Changing a minibinder against an RHS repeat protein

The target is an RHS repeat domain-containing protein from Halomonas llamarensis, possibly a single domain of it.

Target sequence: RNDLGHPLAVTGPEGTTAFAYDDTDLPDRPTTMTDAGGATHQRAYNALGQITAQIDCSQQRTTYSYDRHGYLASVTNA

Starting binder: SRPLTPAALAQALRFFHGVPMQEPIDFLAKLMRAAVSKEQLERTKEKLAEAAEAARDESPDAILQKLAEEFLRLADEFGVPFTVSPQ

Structure prediction before any mutation:
Amino acid sequence: RNDLGHPLAVTGPEGTTAFAYDDTDLPDRPTTMTDAGGATHQRAYNALGQITAQIDCSQQRTTYSYDRHGYLASVTNA
Amino acid sequence: SRPLTPAALAQALRFFHGVPMQEPIDFLAKLMRAAVSKEQLERTKEKLAEAAEAARDESPDAILQKLAEEFLRLADEFGVPFTVSPQ
């Protein structure tokens, strides 16, 4: 098949990277990525599907804001 | 599991939708780090940045598709296989 699936895992020389799809409003957008070392990365989105926050495996939070035209206006690291 | 296609990789790369392209570029390069030289890794990052720049006027999903296509072209050139477990 050539339909877009929801890939759950990509496997290569580093091992397997896993993806979770937890946003019911954006079911085709992964919200969680777990790398081959077991480190988990999480994302939050606004109603337009643009990222508003991410949390890395060290619990470092990065936030994103957008202007009225939808351009990324700022990136703020914790 | 199946061979990783550009479409499947681009779907997974939507995890990076809306963030600077350096993040998905770094993620992709890391996927092959164990199988390539440091020079090949840096060339991969450079080629991915070029592909993203060339597609910068396209839709976000189209940019991710181009990134996925270039990544898998390089993986094939370097002899690095990838598989995917699609649903």

Every structure and binding outcome here is a computer prediction, with nothing measured in the lab.

How is binding affected by the binder changes R33V and T83S? Prediction: It isn't, really. In helix 2, V33 trades a salt bridge with target E14 for packing and a backbone hydrogen bond there. Strand residue 83 still pairs with target T11 through its backbone, which serine can do as well as threonine. The starting binder remains the reference, the best design so far, on which each new one is built.

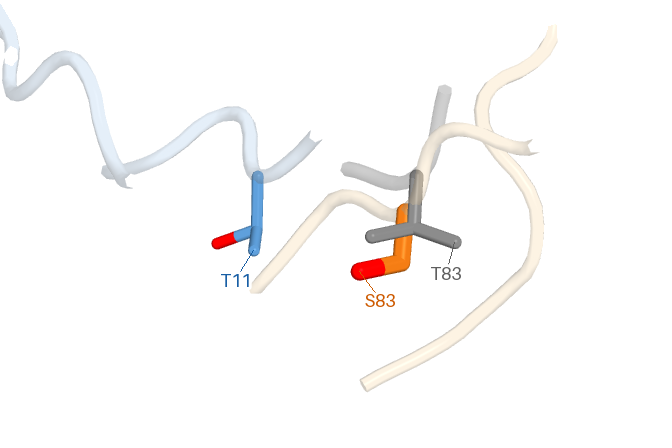
T83S beside target T11, with the old side chain gray, the new one orange and the target blue. These views use one predicted model apiece and draw its polar contacts as dashes; a bond that most other predictions lack is treated as absent in the text.

Is K30R deleterious to binding? Prediction: No, it is neutral. Although still positive, this helix 2 residue loses its salt bridge to target D35 and only grazes target E14. That bridge seems dispensable, and the reference stands.

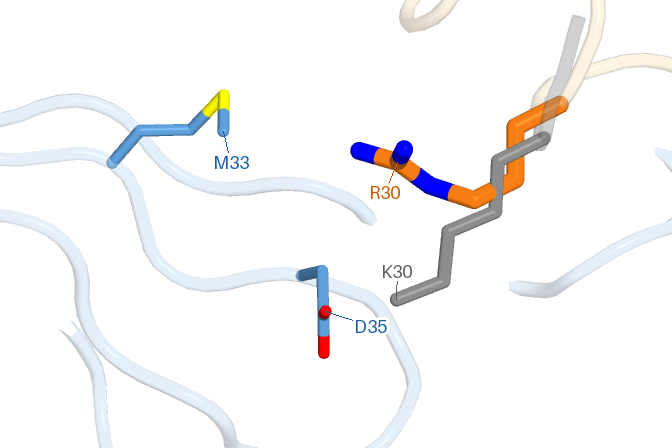
K30R with target M33 and D35.

Would A12Q with F82S compromise the binder's hold? Prediction: Yes, severely, leaving no reliable pose. In the reference, A12 in helix 1 rests against target F19, and loop residue F82 covers target G12 and P13. Glutamine may crowd the first patch, or serine may leave the second bare. Neither is kept.

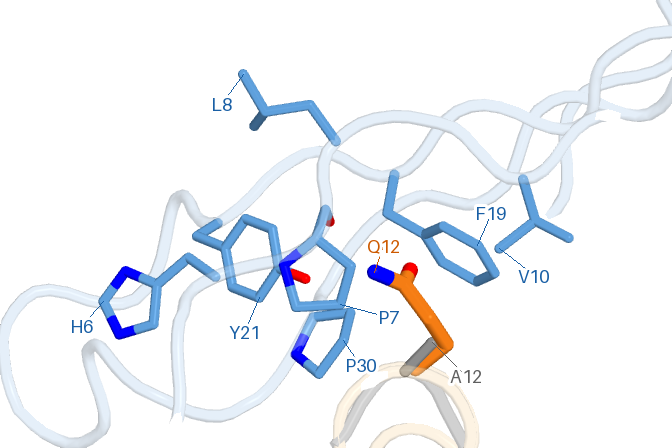
A12Q, overlaid on the reference pose, near target P7, V10, F19 and P30.

So if I introduce Q11S and S85T, does binding go down? Prediction: No, it goes up. S11 in helix 1 still touches target P7 but gives up a hydrogen bond to the target's D28 backbone. T85 keeps the strand pairing with target L8 and A9 and adds packing on A9. Threonine's branched side chain suits strands and may help, though either change could be responsible. This becomes the reference.

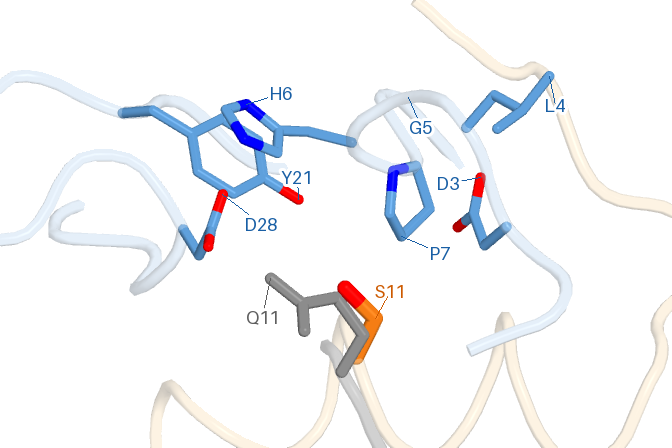
Q11S with target P7, Y21 and D28.

How would you characterise the impact of F15I and V84F on the bound state? Prediction: It is destabilised. From helix 1, F15 spreads across target P30 to M33, H41 and R43. Isoleucine loses T31, H41 and the backbone hydrogen bonds to target R43 and Y45, perhaps outweighing strand residue F84's new contact with target V10. Both are dropped.

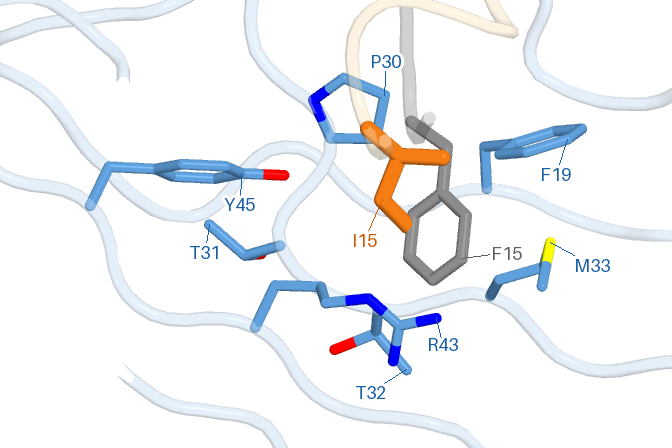
F15I with target P30, T31, T32, M33 and R43.

How is binding affected by F15Q alone? Prediction: Negatively. Glutamine hydrogen-bonds to target R43 and still packs there and on P30, but leaves the rest of the patch, while binder F16 slips off target M33. A flexible amide seems a poor substitute for the broad nonpolar ring, so F15 stays.

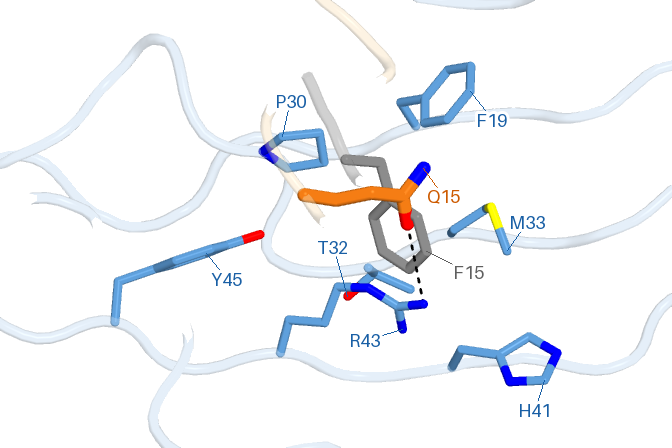
F15Q with target P30, M33, H41 and R43.

Is the pair E23D and F27K deleterious to binding? Prediction: Yes, strongly, and no dependable pose emerges. In the reference's helix 2, E23 forms a salt bridge with target R43, and F27 lies on target T17 and M33. Aspartate shortens the acid's reach, and lysine brings charge to a largely nonpolar contact. Their effects cannot be separated, and both are discarded.

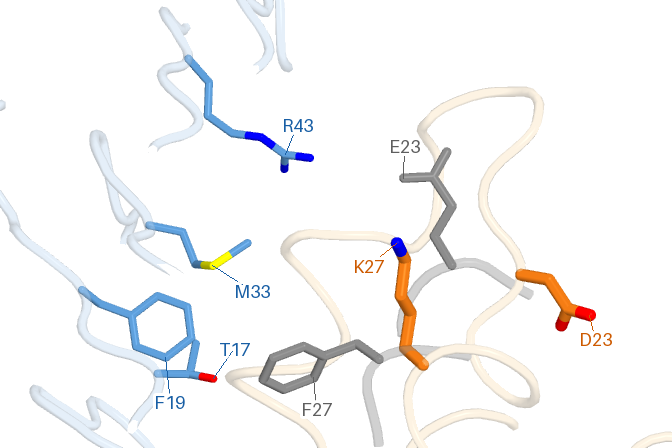
F27K and E23D with target T17, F19, M33 and R43.

Would F15Y with V80Y compromise the hold? Prediction: Yes, likely so. Y15 preserves the ring's packing and gains a hydrogen bond to the target's H41 backbone, but loses the backbone bond to R43. In the loop, Y80 scarcely meets target P13, where valine packed. Either the added hydroxyl at 15 or the bulk at 80 may fit poorly, and the reference stands.

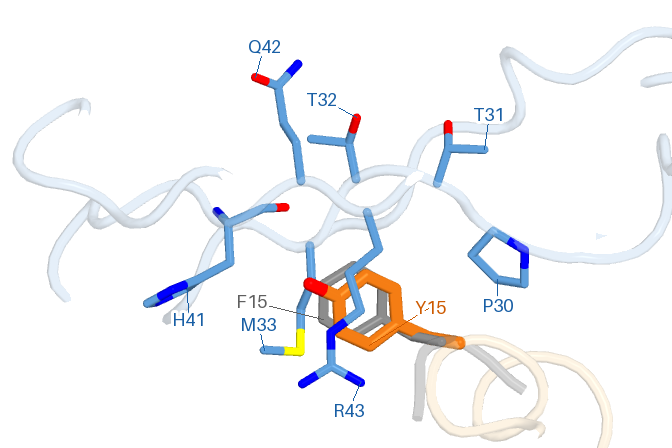
F15Y with target P30 to M33 and H41 to R43.

So if I introduce F16W, does binding go down? Prediction: No, it holds steady. The larger ring in helix 1 keeps target M33 and also reaches target F19. There appears to be room for it, but without a gain F16 stays.

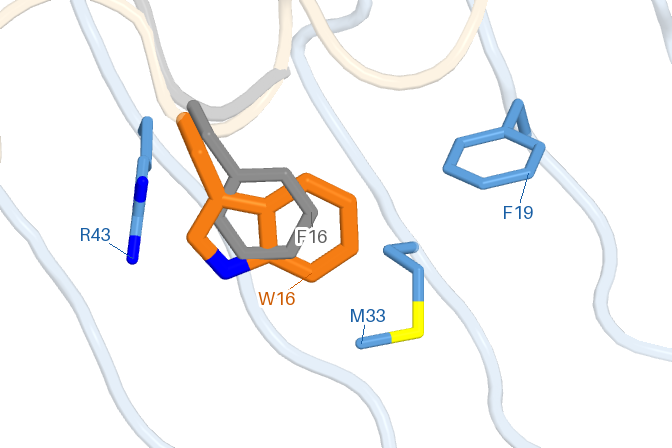
F16W with target F19, M33 and R43.

What is the impact of P86M on the bound state? Prediction: It is stabilised. Proline, in the binder's strand, only skims target H6, P7 and L8, whereas methionine packs against H6 and P7. Its reach and freer backbone plausibly let the strand settle better, even though binder T85 stops packing on target A9. M86 joins the reference.

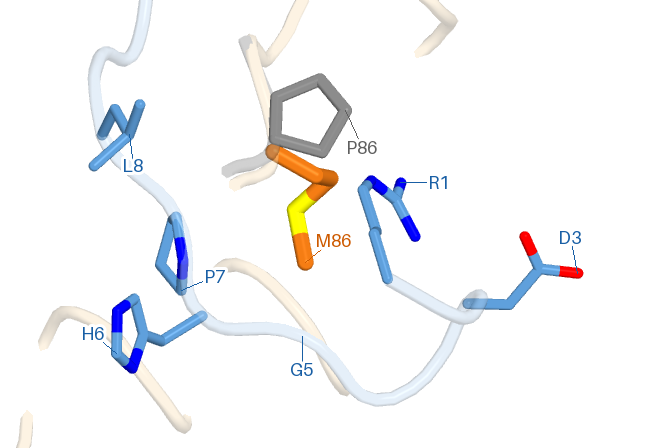
P86M with target G5, H6, P7 and L8.

How is binding affected by G18A? Prediction: It isn't, really. This loop position hardly reaches target I51 before or after, so the extra methyl presumably has little to press on. G18 stays.

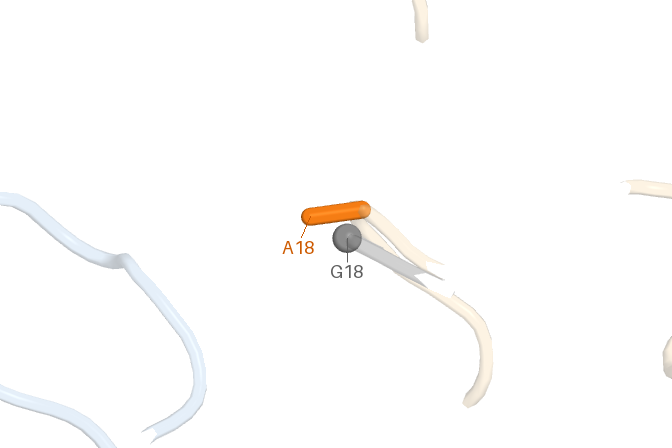
G18A, with no target residue close enough to draw.

Is M86F with Q87T deleterious to binding? Prediction: Yes, deleterious. F86 adds target L4 to its packing on H6 and P7. Terminal T87 keeps target L8 and the backbone bond to H6, but no longer packs on H6. That loss, or a rigid ring's awkward fit, may explain the decline. Neither carries forward.

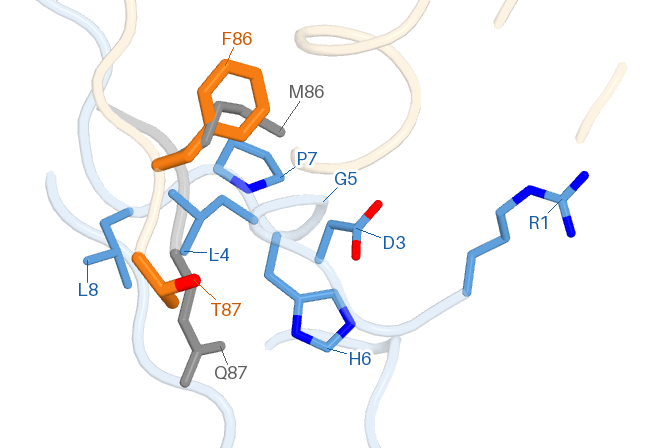
M86F and Q87T with target L4, H6, P7 and L8.

Would F15A with A34L compromise the hold? Prediction: Yes, severely. A15 packs only on target P30 and M33, and binder E23 loses its bridge to target R43. In helix 2, L34 keeps a backbone bond to target E14 and adds packing there. Removing the ring is the likelier cause, given the earlier designs at 15. Both are dropped.

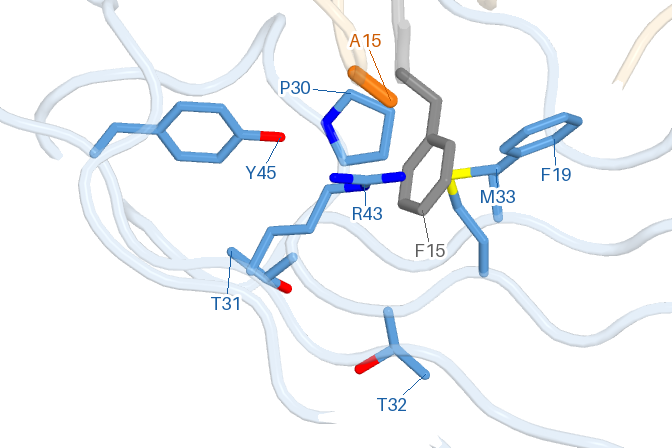
F15A with target P30, T32, M33 and R43.

So if I introduce H17W and V19Q, does binding go down? Prediction: No, it goes up. Both sit in the loop after helix 1. W17 packs on target R29 without histidine's hydrogen bond, and Q19, like valine, stays marginal, brushing target I51 and Q54. Binder R14 now packs on target D28, while target R43 loses its bonds to binder E23 and the F15 backbone. Tryptophan's broad face suits arginine and may help, but the contacts do not settle the cause. This becomes the reference.

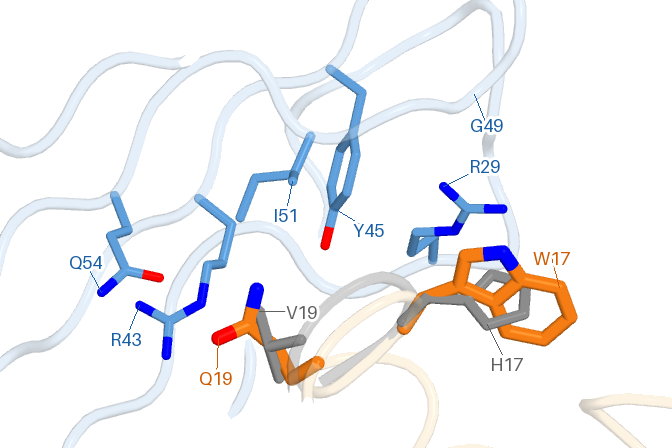
H17W and V19Q with target R29, R43, I51 and Q54.

How would you characterise the impact of M86T on the bound state? Prediction: It is essentially unaltered. Threonine keeps the packing on target G5 and H6 but loses P7. The earlier gain may therefore owe more to removing proline than to methionine's length. M86 stays.

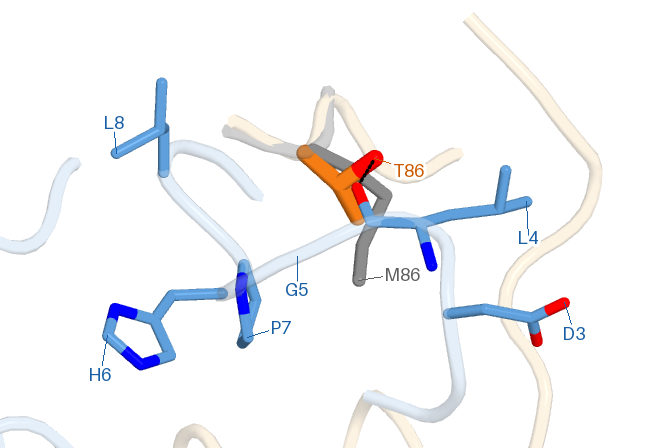
M86T with target G5, H6 and P7.

How is binding affected by F15S and F82V? Prediction: Very negatively, with no credible pose remaining. Serine removes the ring spanning target P30 to M33 and H41 to R43, and valine removes the one over target G12 and P13. Shrinking both probably strips away too much nonpolar surface, and neither is kept.

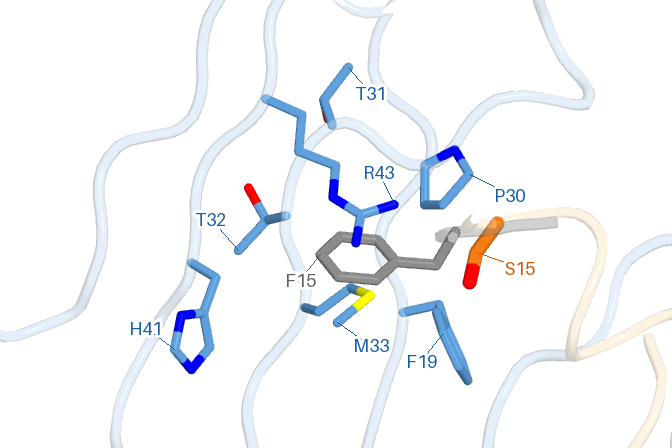
F15S with target P30 to M33, H41 and R43.

Is S11K with R14K deleterious to binding? Prediction: No, it is neutral. In helix 1, K11 keeps target P7 and hydrogen-bonds to the target's G5 backbone, while K14 largely withdraws from target D28. Binder Q19 also engages target R43 and I51. Gains and losses may cancel, and the reference stands.

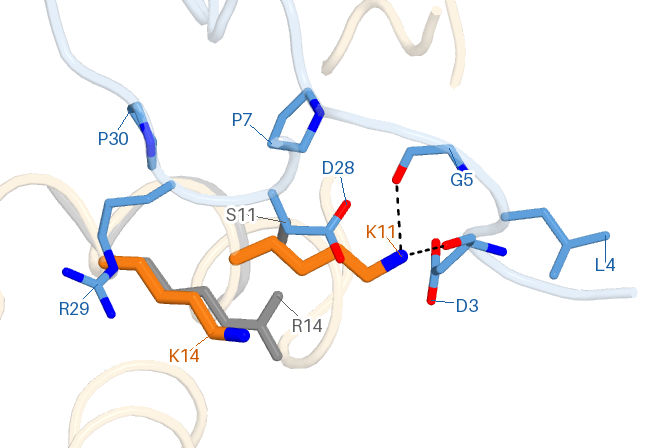
S11K and R14K with target G5, P7, D28 and R29.

Would R14F with V80F compromise the hold? Prediction: Yes, severely. F14 gives up arginine's packing on target D28 and only brushes the surface nearby, while F80 still packs on target P13. The contacts do not explain so large a drop, although a nonpolar ring may suit the charged surroundings of 14 poorly. Both are discarded.

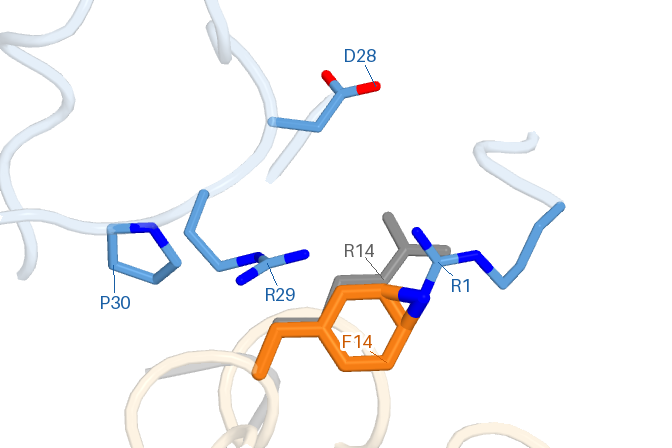
R14F with target D28, R29 and P30.

So if I introduce L4Y and A35D, does binding go down? Prediction: Yes, it drops sharply, and no convincing pose is found. In the reference, loop residue L4 meets target V10, and A35 in helix 2 meets target P13. Tyrosine may overfill one nonpolar contact, or aspartate may bury charge in the other. Neither is kept.

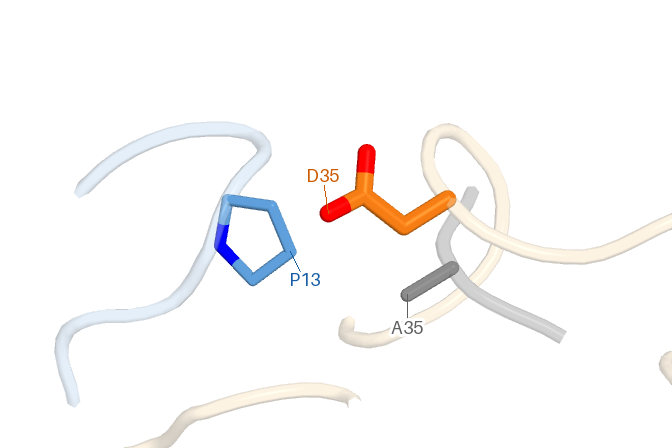
A35D beside target P13.

The best design carries Q11S, H17W, V19Q, S85T and P86M. It is predicted to bind far better than the starting binder, with a confidently modelled interface.

Final binder: SRPLTPAALASALRFFWGQPMQEPIDFLAKLMRAAVSKEQLERTKEKLAEAAEAARDESPDAILQKLAEEFLRLADEFGVPFTVTMQ

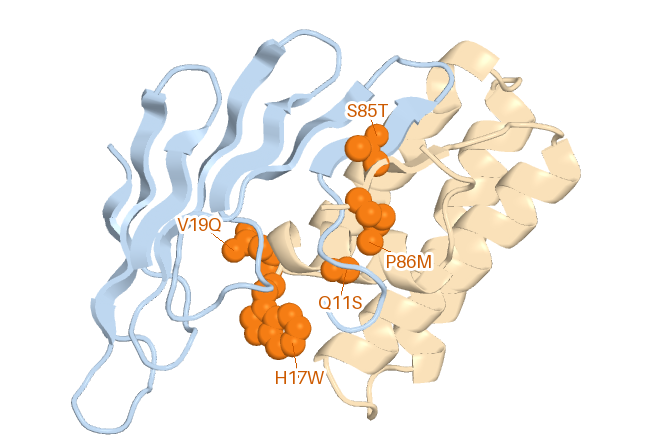
The final complex, with the target pale blue, the binder pale orange and changed side chains as orange spheres.

What does this target want? The predictions favor phenylalanine at binder position 15, covering target P30 to M33 and H41 to R43. Every design replacing it fares worse, though only glutamine is tested alone. They also favor a binder strand whose backbone pairs with target L8, A9 and T11, with methionine or threonine at 86 beside target H6. An aromatic at 16 suits target M33, and W17 against target R29 is favored together with Q19.

On the evidence of paired changes, the predictions favor keeping the binder's F27 and F82 aromatic, A12 and A35 small, and L4 and V80 aliphatic, with a polar, positive residue at 14. Salt bridges from binder positions 23, 30 and 33 appear expendable. What the predictions suggest avoiding is shrinking the binder's rings, or forcing charge or bulk into its close nonpolar contacts.